Scientist: This site on a STAS/SEC14 domain-containing protein from Gemmatimonadota mixes greasy helix and strand surfaces with lysines and arginines. How does a small helical binder cover the hydrocarbon while accommodating those charges?

The target sequence: MPLAETPPRVRFIEHAGARILLIDLSHLQNEADILEQIERVRELVARQPPASVRTLSNVTGARYSPPVMDALKKLTVHNKPYVTAAAVVGMAGVHKVLFRAVLLFSRRVMESFDDLEPAKEWLAKQS

The starting 64-residue minibinder: PETEEEKIDKMLKIAMKLMKIMMKIAKAAKARNGGKNSEELEELIEELKKSPAGLKFVLLAGML

Predicted complex (target, then binder):
């Protein structure tokens, strides 16, 4: 455990032999801080081989504003050639039902979870 | 040919339509229950009222 510093919010982690890009936006309330993390994701993903990235996004308690939504959409477009599977944590209950219905219209391999550990387990099985 | 942004916008539009339908169902269910489970249905309705931006946010985040 770092004595004086926390780990970066956007970083690769390892779980069960799989490399996962953690995108931790949890509890961020400052729009500029969220946008900074989104830019860090864009930069890191751009350095990866195509079809090599599994993402885990934690949006628990994060602020969502029009600039953040716009930046996320641009990031989603940017990431498409790199990401093979995406998991998200921090979704409200009613959103989970609607999320699953919307998945019927997407070719993306993506899923929502209540907690980080099941999401990591699911991502480790994707390839 | 459809761009990736256009595909995403279509998914977001579908999500908003589904949310509106769910809201109508919840309101109709509340009206028919005559007070039973009214608190639970009111909480669902309030959650749905607050949800359009949140649903877009989590859908976009789930596609990262």
């Amino acid at each position: 455990m770092p004595l004086a510093e926390t780990p970066p919010r956007v970083r690769f982690i390892e779980h069960a032999g799989a490399r996962i890009l953690l995108i931790d936006l949890s509890h961020l309330q400052n729009e500029a801080d969220i946008l900074e993390q989104i830019e860090r994701v864009r930069e890191l993903v751009a350095r990866q081989p195509p079809a090599s990235v599994r993402t885990l996004s934690n949006v628990t308690g994060a602020r969502y504003s029009p600039p953040v939504m716009d930046a996320l959409k641009k990031l989603t477009v940017h990431n498409k050639p790199y990401v093979t599977a995406a998991a998200v944590v921090g979704m409200a209950g009613v959103h989970k039902v609607l999320f699953r219905a919307v998945l019927l219209f997407s070719r993306r391999v993506m899923e929502s979870f209540d907690d980080l550990e099941p999401a990591k387990e699911w991502l480790a099985k994707q390839s | 040919p459809e761009t990736e942004e256009e595909k995403i916008d279509k998914m977001l539009k579908i999500a908003m339509k589904l949310m509106k339908i769910m809201m109508k169902i919840a309101k109709a269910a509340k009206a028919r229950n005559g007070g039973k489970n009214s608190e639970e249905l009111e909480e669902l309705i309030e959650e749905l009222k607050k949800s359009p931006a949140g649903l877009k946010f989590v859908l976009l985040a789930g596609m990262l």

Colleague: We can follow it step by step, comparing mutations with the reference, the best design so far. Every structure and outcome here is a computed prediction, with no binding measured.

Scientist: What does p.Met22Phe do in the binder's first helix?

Colleague: It ranks about the same, so the reference stays. The ring keeps methionine's contact with target Leu98 and trades Val94 for Val97, apparently exchanging one hydrophobic contact for a comparable one.

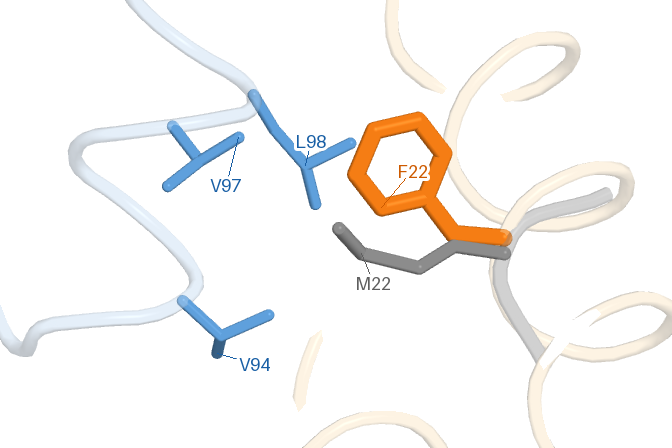
Binder mutation p.Met22Phe near target Val94, Val97 and Leu98, with the old side chain gray, the new one orange and target residues blue. Throughout, dashed lines are the polar contacts of just the one model drawn; only those that persist from model to model count as bonds in the text.

Scientist: And p.Gly62Ala, in the third helix?

Colleague: That ranks better and becomes the reference. Glycine only grazes the target, whereas alanine's methyl rests against target Val88 and Phe99. It probably fills a small hydrophobic gap and may steady the helix, although a few contacts elsewhere lapse.

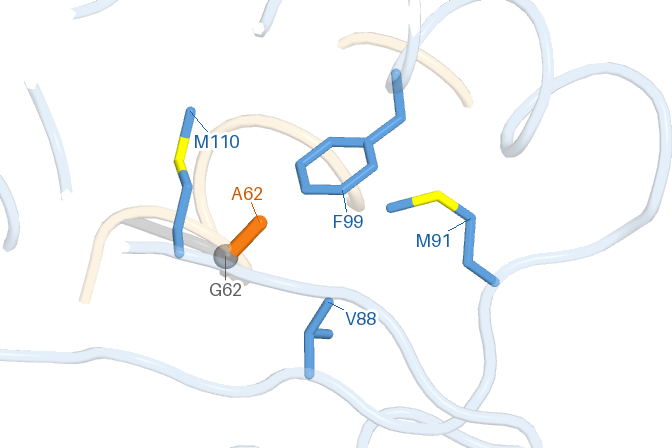
Mutation p.Gly62Ala with target Val88, Met91, Phe99 and Met110.

Scientist: What about p.Met11Leu with p.Met19Arg, both in the first helix?

Colleague: The pair outperforms the reference in silico and is carried forward. Leucine retains target Val102 and Ser106 and adds Phe105, while arginine lies against target Leu98 as methionine does. The wider hydrophobic contact could explain the gain, but neither mutation is tested alone.

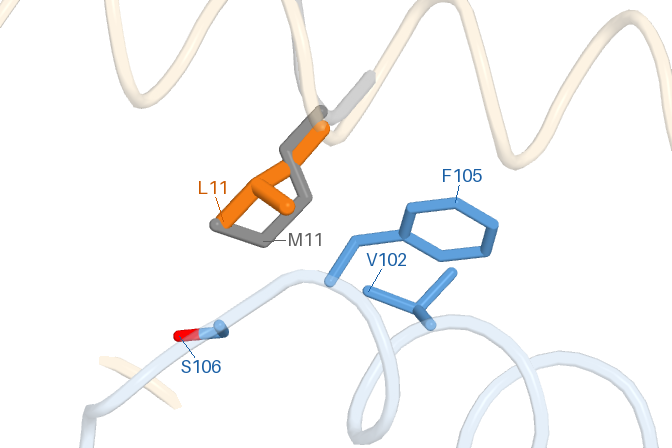
Mutation p.Met11Leu with target Val102, Phe105 and Ser106.

Scientist: Does p.Gly54Ser, in the loop before the third helix, matter?

Colleague: The ranking is essentially unchanged, and glycine stays. Both residues hydrogen-bond to target Tyr64 through their backbone. Serine also leans against that tyrosine, with no evident benefit.

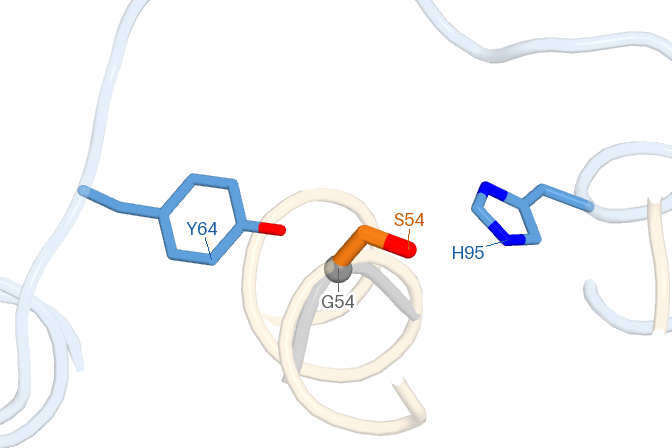
Mutation p.Gly54Ser with target Tyr64 and His95.

Scientist: Suppose we combine p.Ala15Gly, p.Pro52Glu and p.Lys56Glu.

Colleague: This design ranks better, so all three enter the reference. Glu56, in the third helix, settles against target Met69, which lysine merely brushes. Position 15 still scarcely reaches target Leu98 and Val102, and position 52 has no lasting contact either way. Nearby, binder Ser51 and Ala53 gain backbone hydrogen bonds to target His95, while binder Glu5 loses its salt bridge to target Lys73. A better-seated loop is plausible, but no single mutation can take the credit.

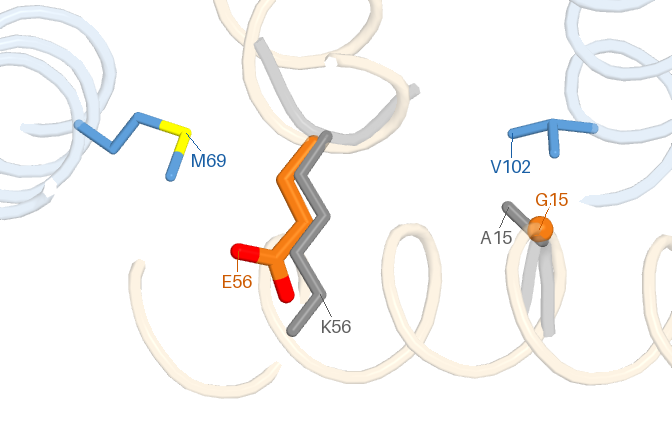
Mutations p.Ala15Gly and p.Lys56Glu with target Met69 and Val102.

Scientist: How does p.Glu4Trp fare, near the start of the first helix?

Colleague: It ranks far worse and is dropped. Glutamate lies against target Val77 and Lys80 and forms a salt bridge with Arg108. Tryptophan touches all three and hydrogen-bonds to the target's Thr76 backbone, but cannot pair charges. Binder Ile8 also loses target Thr76 and Val77, so lost charge and disruptive bulk may both contribute.

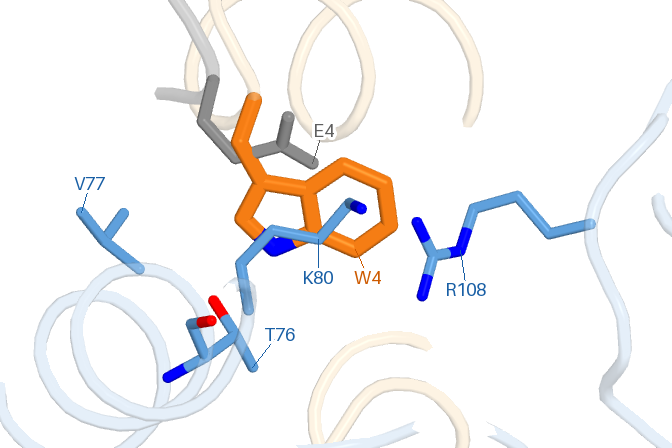
Mutation p.Glu4Trp with target Thr76, Val77, Lys80 and Arg108.

Scientist: And p.Arg19Lys alongside p.Phe57Met?

Colleague: Together they underperform heavily in silico, and neither is kept. Lysine preserves the contact with target Leu98. In the third helix, Phe57 nestles among target Val59, Ala62, Tyr64, Val68, Met69 and Leu72, and methionine gives up Ala62, Val68 and Leu72. Neighboring loop hydrogen bonds vanish too. An underfilled pocket seems the likelier cause, though the mutations aren't separated.

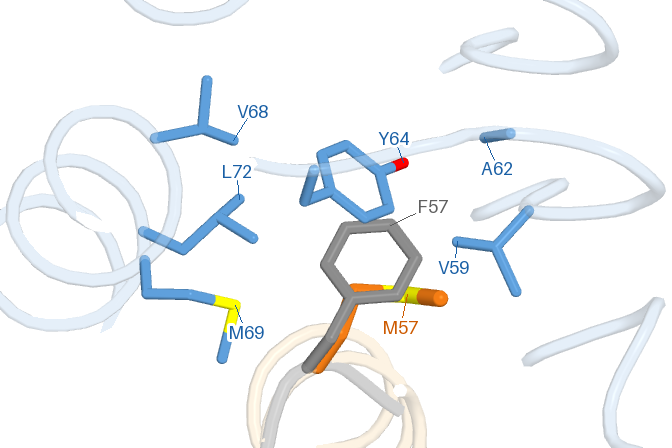
Mutation p.Phe57Met with target Val59, Ala62, Tyr64, Val68, Met69 and Leu72.

Scientist: What if p.Glu4Trp comes with p.Glu56Ile?

Colleague: That ranks far worse, leaving the reference in place. Isoleucine meets target Met69 just as glutamate does. Tryptophan again forfeits the salt bridge to target Arg108, and binder Ile8 again loses its partners. Since tryptophan alone causes a large drop, we learn little about isoleucine.

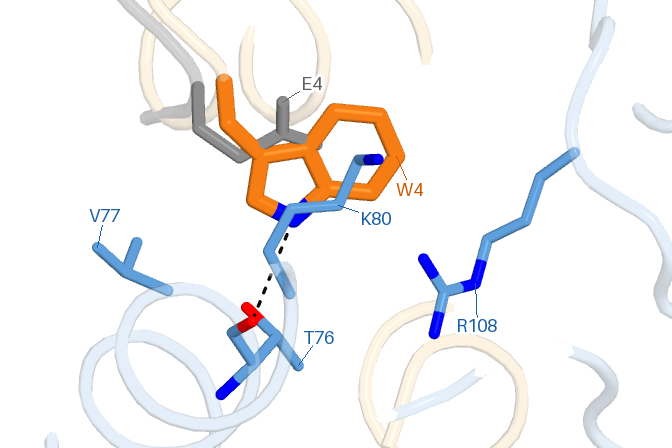
Mutation p.Glu4Trp with target Thr76, Val77, Lys80 and Arg108.

Scientist: Take p.Glu5Asp, p.Ala53Asp and p.Leu59Ile together.

Colleague: They rank level with the reference and aren't adopted. In the loop, Asp53 keeps the backbone bond to target His95 and adds a hydrogen bond to Tyr64. However, the shorter Asp5 no longer reaches target Lys73, and Ile59 only skims target Phe99 and Val102, which leucine covers. Gains and losses may cancel.

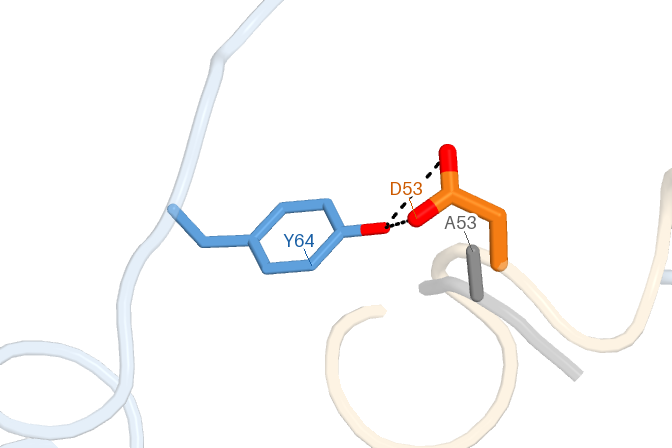
Mutation p.Ala53Asp with target Tyr64.

Scientist: What happens with p.Glu47Phe, in the second helix?

Colleague: It underperforms in silico, so glutamate remains. Phenylalanine sits against target Val94, which glutamate hardly touches, so the contacts don't explain the decline. Perhaps the ring is left largely exposed to water.

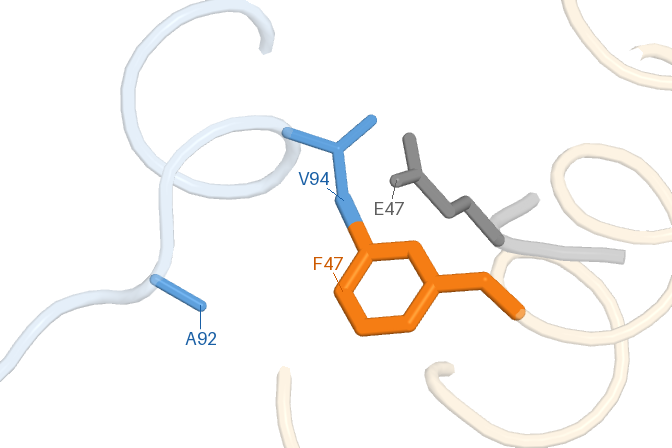
Mutation p.Glu47Phe with target Ala92 and Val94.

Scientist: And p.Leu18Thr, back in the first helix?

Colleague: Threonine ranks better and joins the reference. It keeps leucine's contact with target Ala101 and adds Leu98. Binder Ile14, Met22 and Leu48 also gain target Val102, Val97 and Val94, respectively. The smaller side chain may let the helices fit together more closely.

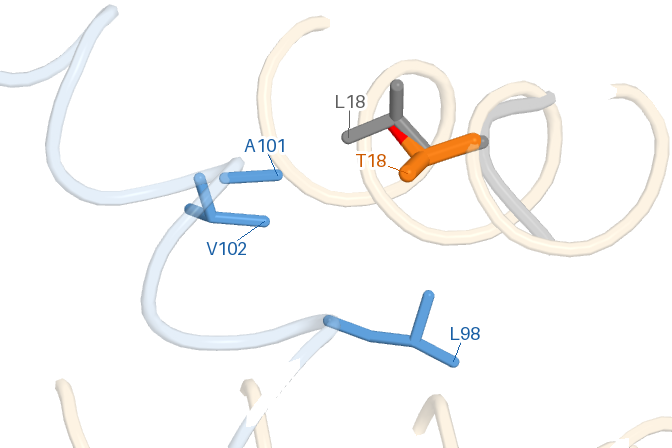
Mutation p.Leu18Thr with target Leu98, Ala101 and Val102.

Scientist: How about p.Glu5Gly, p.Ala62Leu and p.Met63Ser?

Colleague: The combination ranks far worse and is set aside. No reliable binding arrangement is predicted, so the new contacts are unknown. In the reference, Glu5 touches target Lys73, Ala62 fits against target Val88 and Phe99, and Met63 lies on target Thr76 and Arg108. Leucine might overfill a gap suited to a methyl, while glycine and serine remove packing surface, but the cause is unresolved.

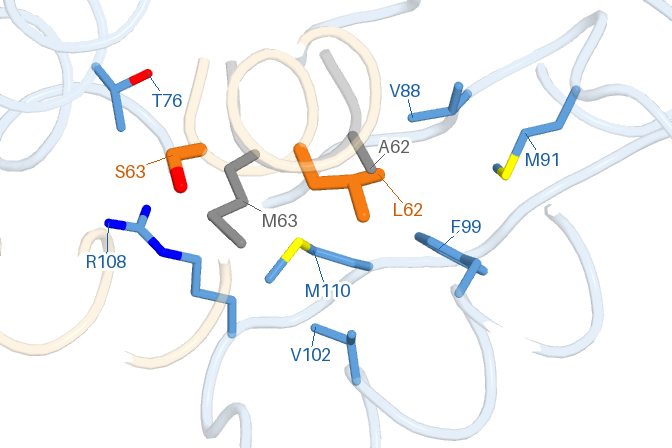
Mutations p.Ala62Leu and p.Met63Ser with target Thr76, Val88, Phe99 and Arg108 among the surrounding residues.

Scientist: What do p.Leu11Val, p.Leu55Arg and p.Glu56Leu give?

Colleague: A design that underperforms severely in silico and isn't kept. Its placement on the target is too uncertain to read. The reference has Leu11 against target Val102, Phe105 and Ser106, Leu55 against target His95 and Leu98, and Glu56 against target Met69. Valine may fall short, or arginine may bring charge into a greasy region; we can't tell.

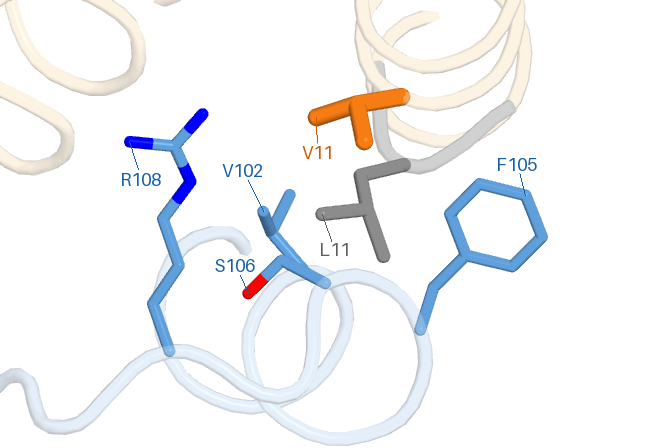
Mutation p.Leu11Val with target Val102, Phe105, Ser106 and Arg108.

Scientist: Now p.Ile8Ser in the first helix, with p.Leu64Gln at the binder's C-terminus?

Colleague: They rank far worse, and both are discarded. Serine exchanges packing on target Thr76 and Val77 for a hydrogen bond to Arg108. Leu64 tucks against target Ile23, Leu72 and Leu75. Glutamine keeps only Leu75 of that packing, while hydrogen-bonding to target Thr55, Leu72, Thr76 and Asn79. Those bonds apparently don't repay the lost hydrophobic burial.

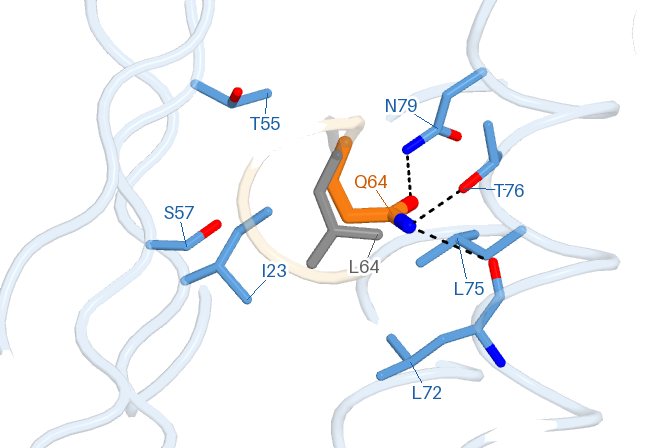
Mutation p.Leu64Gln with target Ile23, Thr55, Ser57, Leu72, Leu75, Thr76 and Asn79.

Scientist: And p.Ile8Ser by itself?

Colleague: It ranks worse, so isoleucine stays. Serine loses target Val77 and only brushes Thr76 and Arg108, and binder Glu4 loses its salt bridge. Isoleucine probably helps seat this end of the helix. The drop is smaller than in the previous step, suggesting that Gln64 carries its own cost.

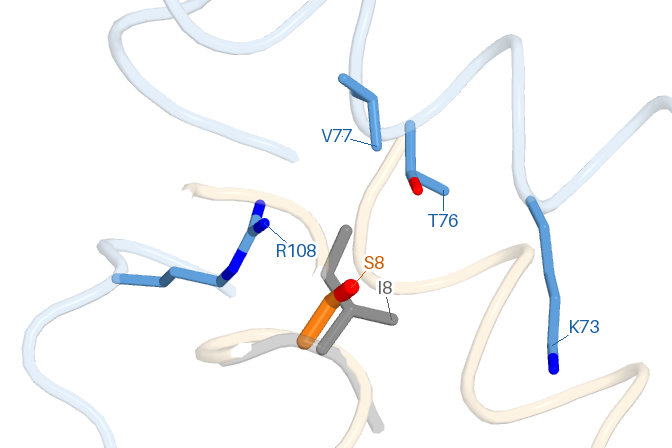
Mutation p.Ile8Ser with target Lys73, Thr76, Val77 and Arg108.

Scientist: What about p.Phe57Tyr with p.Leu64Phe?

Colleague: In silico they underperform by a wide margin, and the reference holds. Tyrosine keeps most of phenylalanine's neighbors but loses target Val59. Phe64 retains leucine's hydrophobic partners, though its backbone hydrogen bond shifts from target Asn79 to Thr55. Such modest changes hardly explain the drop; a buried hydroxyl or an oversized terminal ring might.

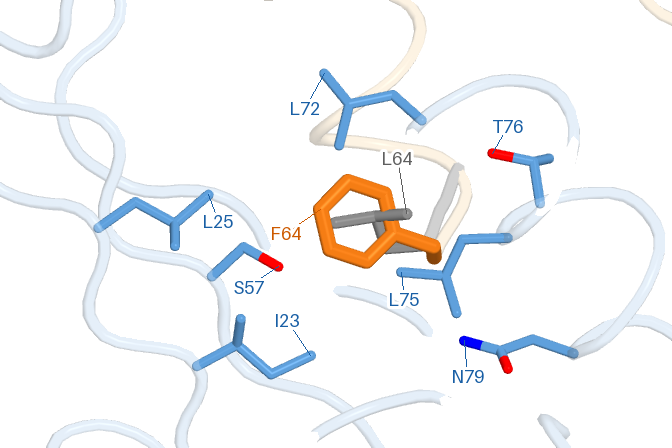
Mutation p.Leu64Phe with target Ile23, Leu25, Ser57, Leu72, Leu75, Thr76 and Asn79.

Scientist: Which design comes out best overall?

Colleague: The one carrying p.Met11Leu, p.Ala15Gly, p.Leu18Thr, p.Met19Arg, p.Pro52Glu, p.Lys56Glu and p.Gly62Ala. It ranks far better than the start, with a confidently predicted interface.

Its sequence: PETEEEKIDKLLKIGMKTRKIMMKIAKAAKARNGGKNSEELEELIEELKKSEAGLEFVLLAAML

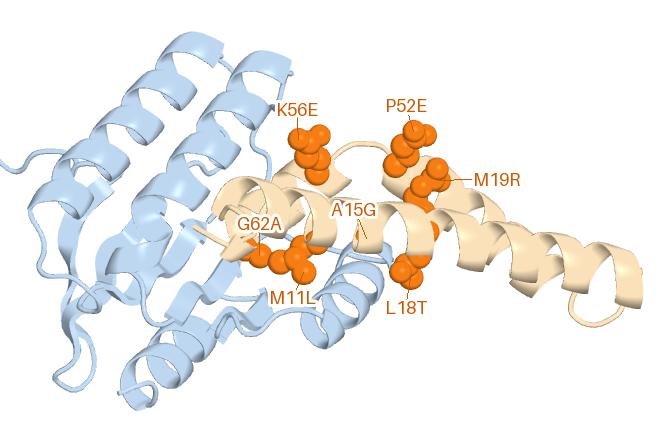
The final complex, with the target pale blue, the binder pale orange and side chains that differ from the start as orange spheres.

Scientist: So what does this target want from a binder?

Colleague: The predictions favor a closely fitted hydrophobic core along the binder's third helix and tail: Phe57 in the pocket by target Tyr64 and Leu72, a small Ala62 against target Val88 and Phe99, and Leu64 by target Ile23 and Leu75. Binder Leu55, Val58, Leu59, Leu60 and Met63 complete that surface, and the preceding loop offers backbone hydrogen bonds to target Tyr64 and His95.

In the first helix, they favor acidic Glu4 facing target Arg108, hydrophobic Ile8 on target Thr76 and Val77, and compact Thr18 by target Leu98 and Ala101. Binder Asp9 pairs with target Lys73, and Leu11 covers target Val102 and Phe105.

They disfavor tryptophan at binder position 4, serine at 8 and phenylalanine at 47. More tentatively, because those mutations come in groups, avoid replacing Phe57 or Leu64, enlarging Ala62, shrinking Met63 or charging position 55. An extra contact or hydrogen bond does not by itself improve predicted binding.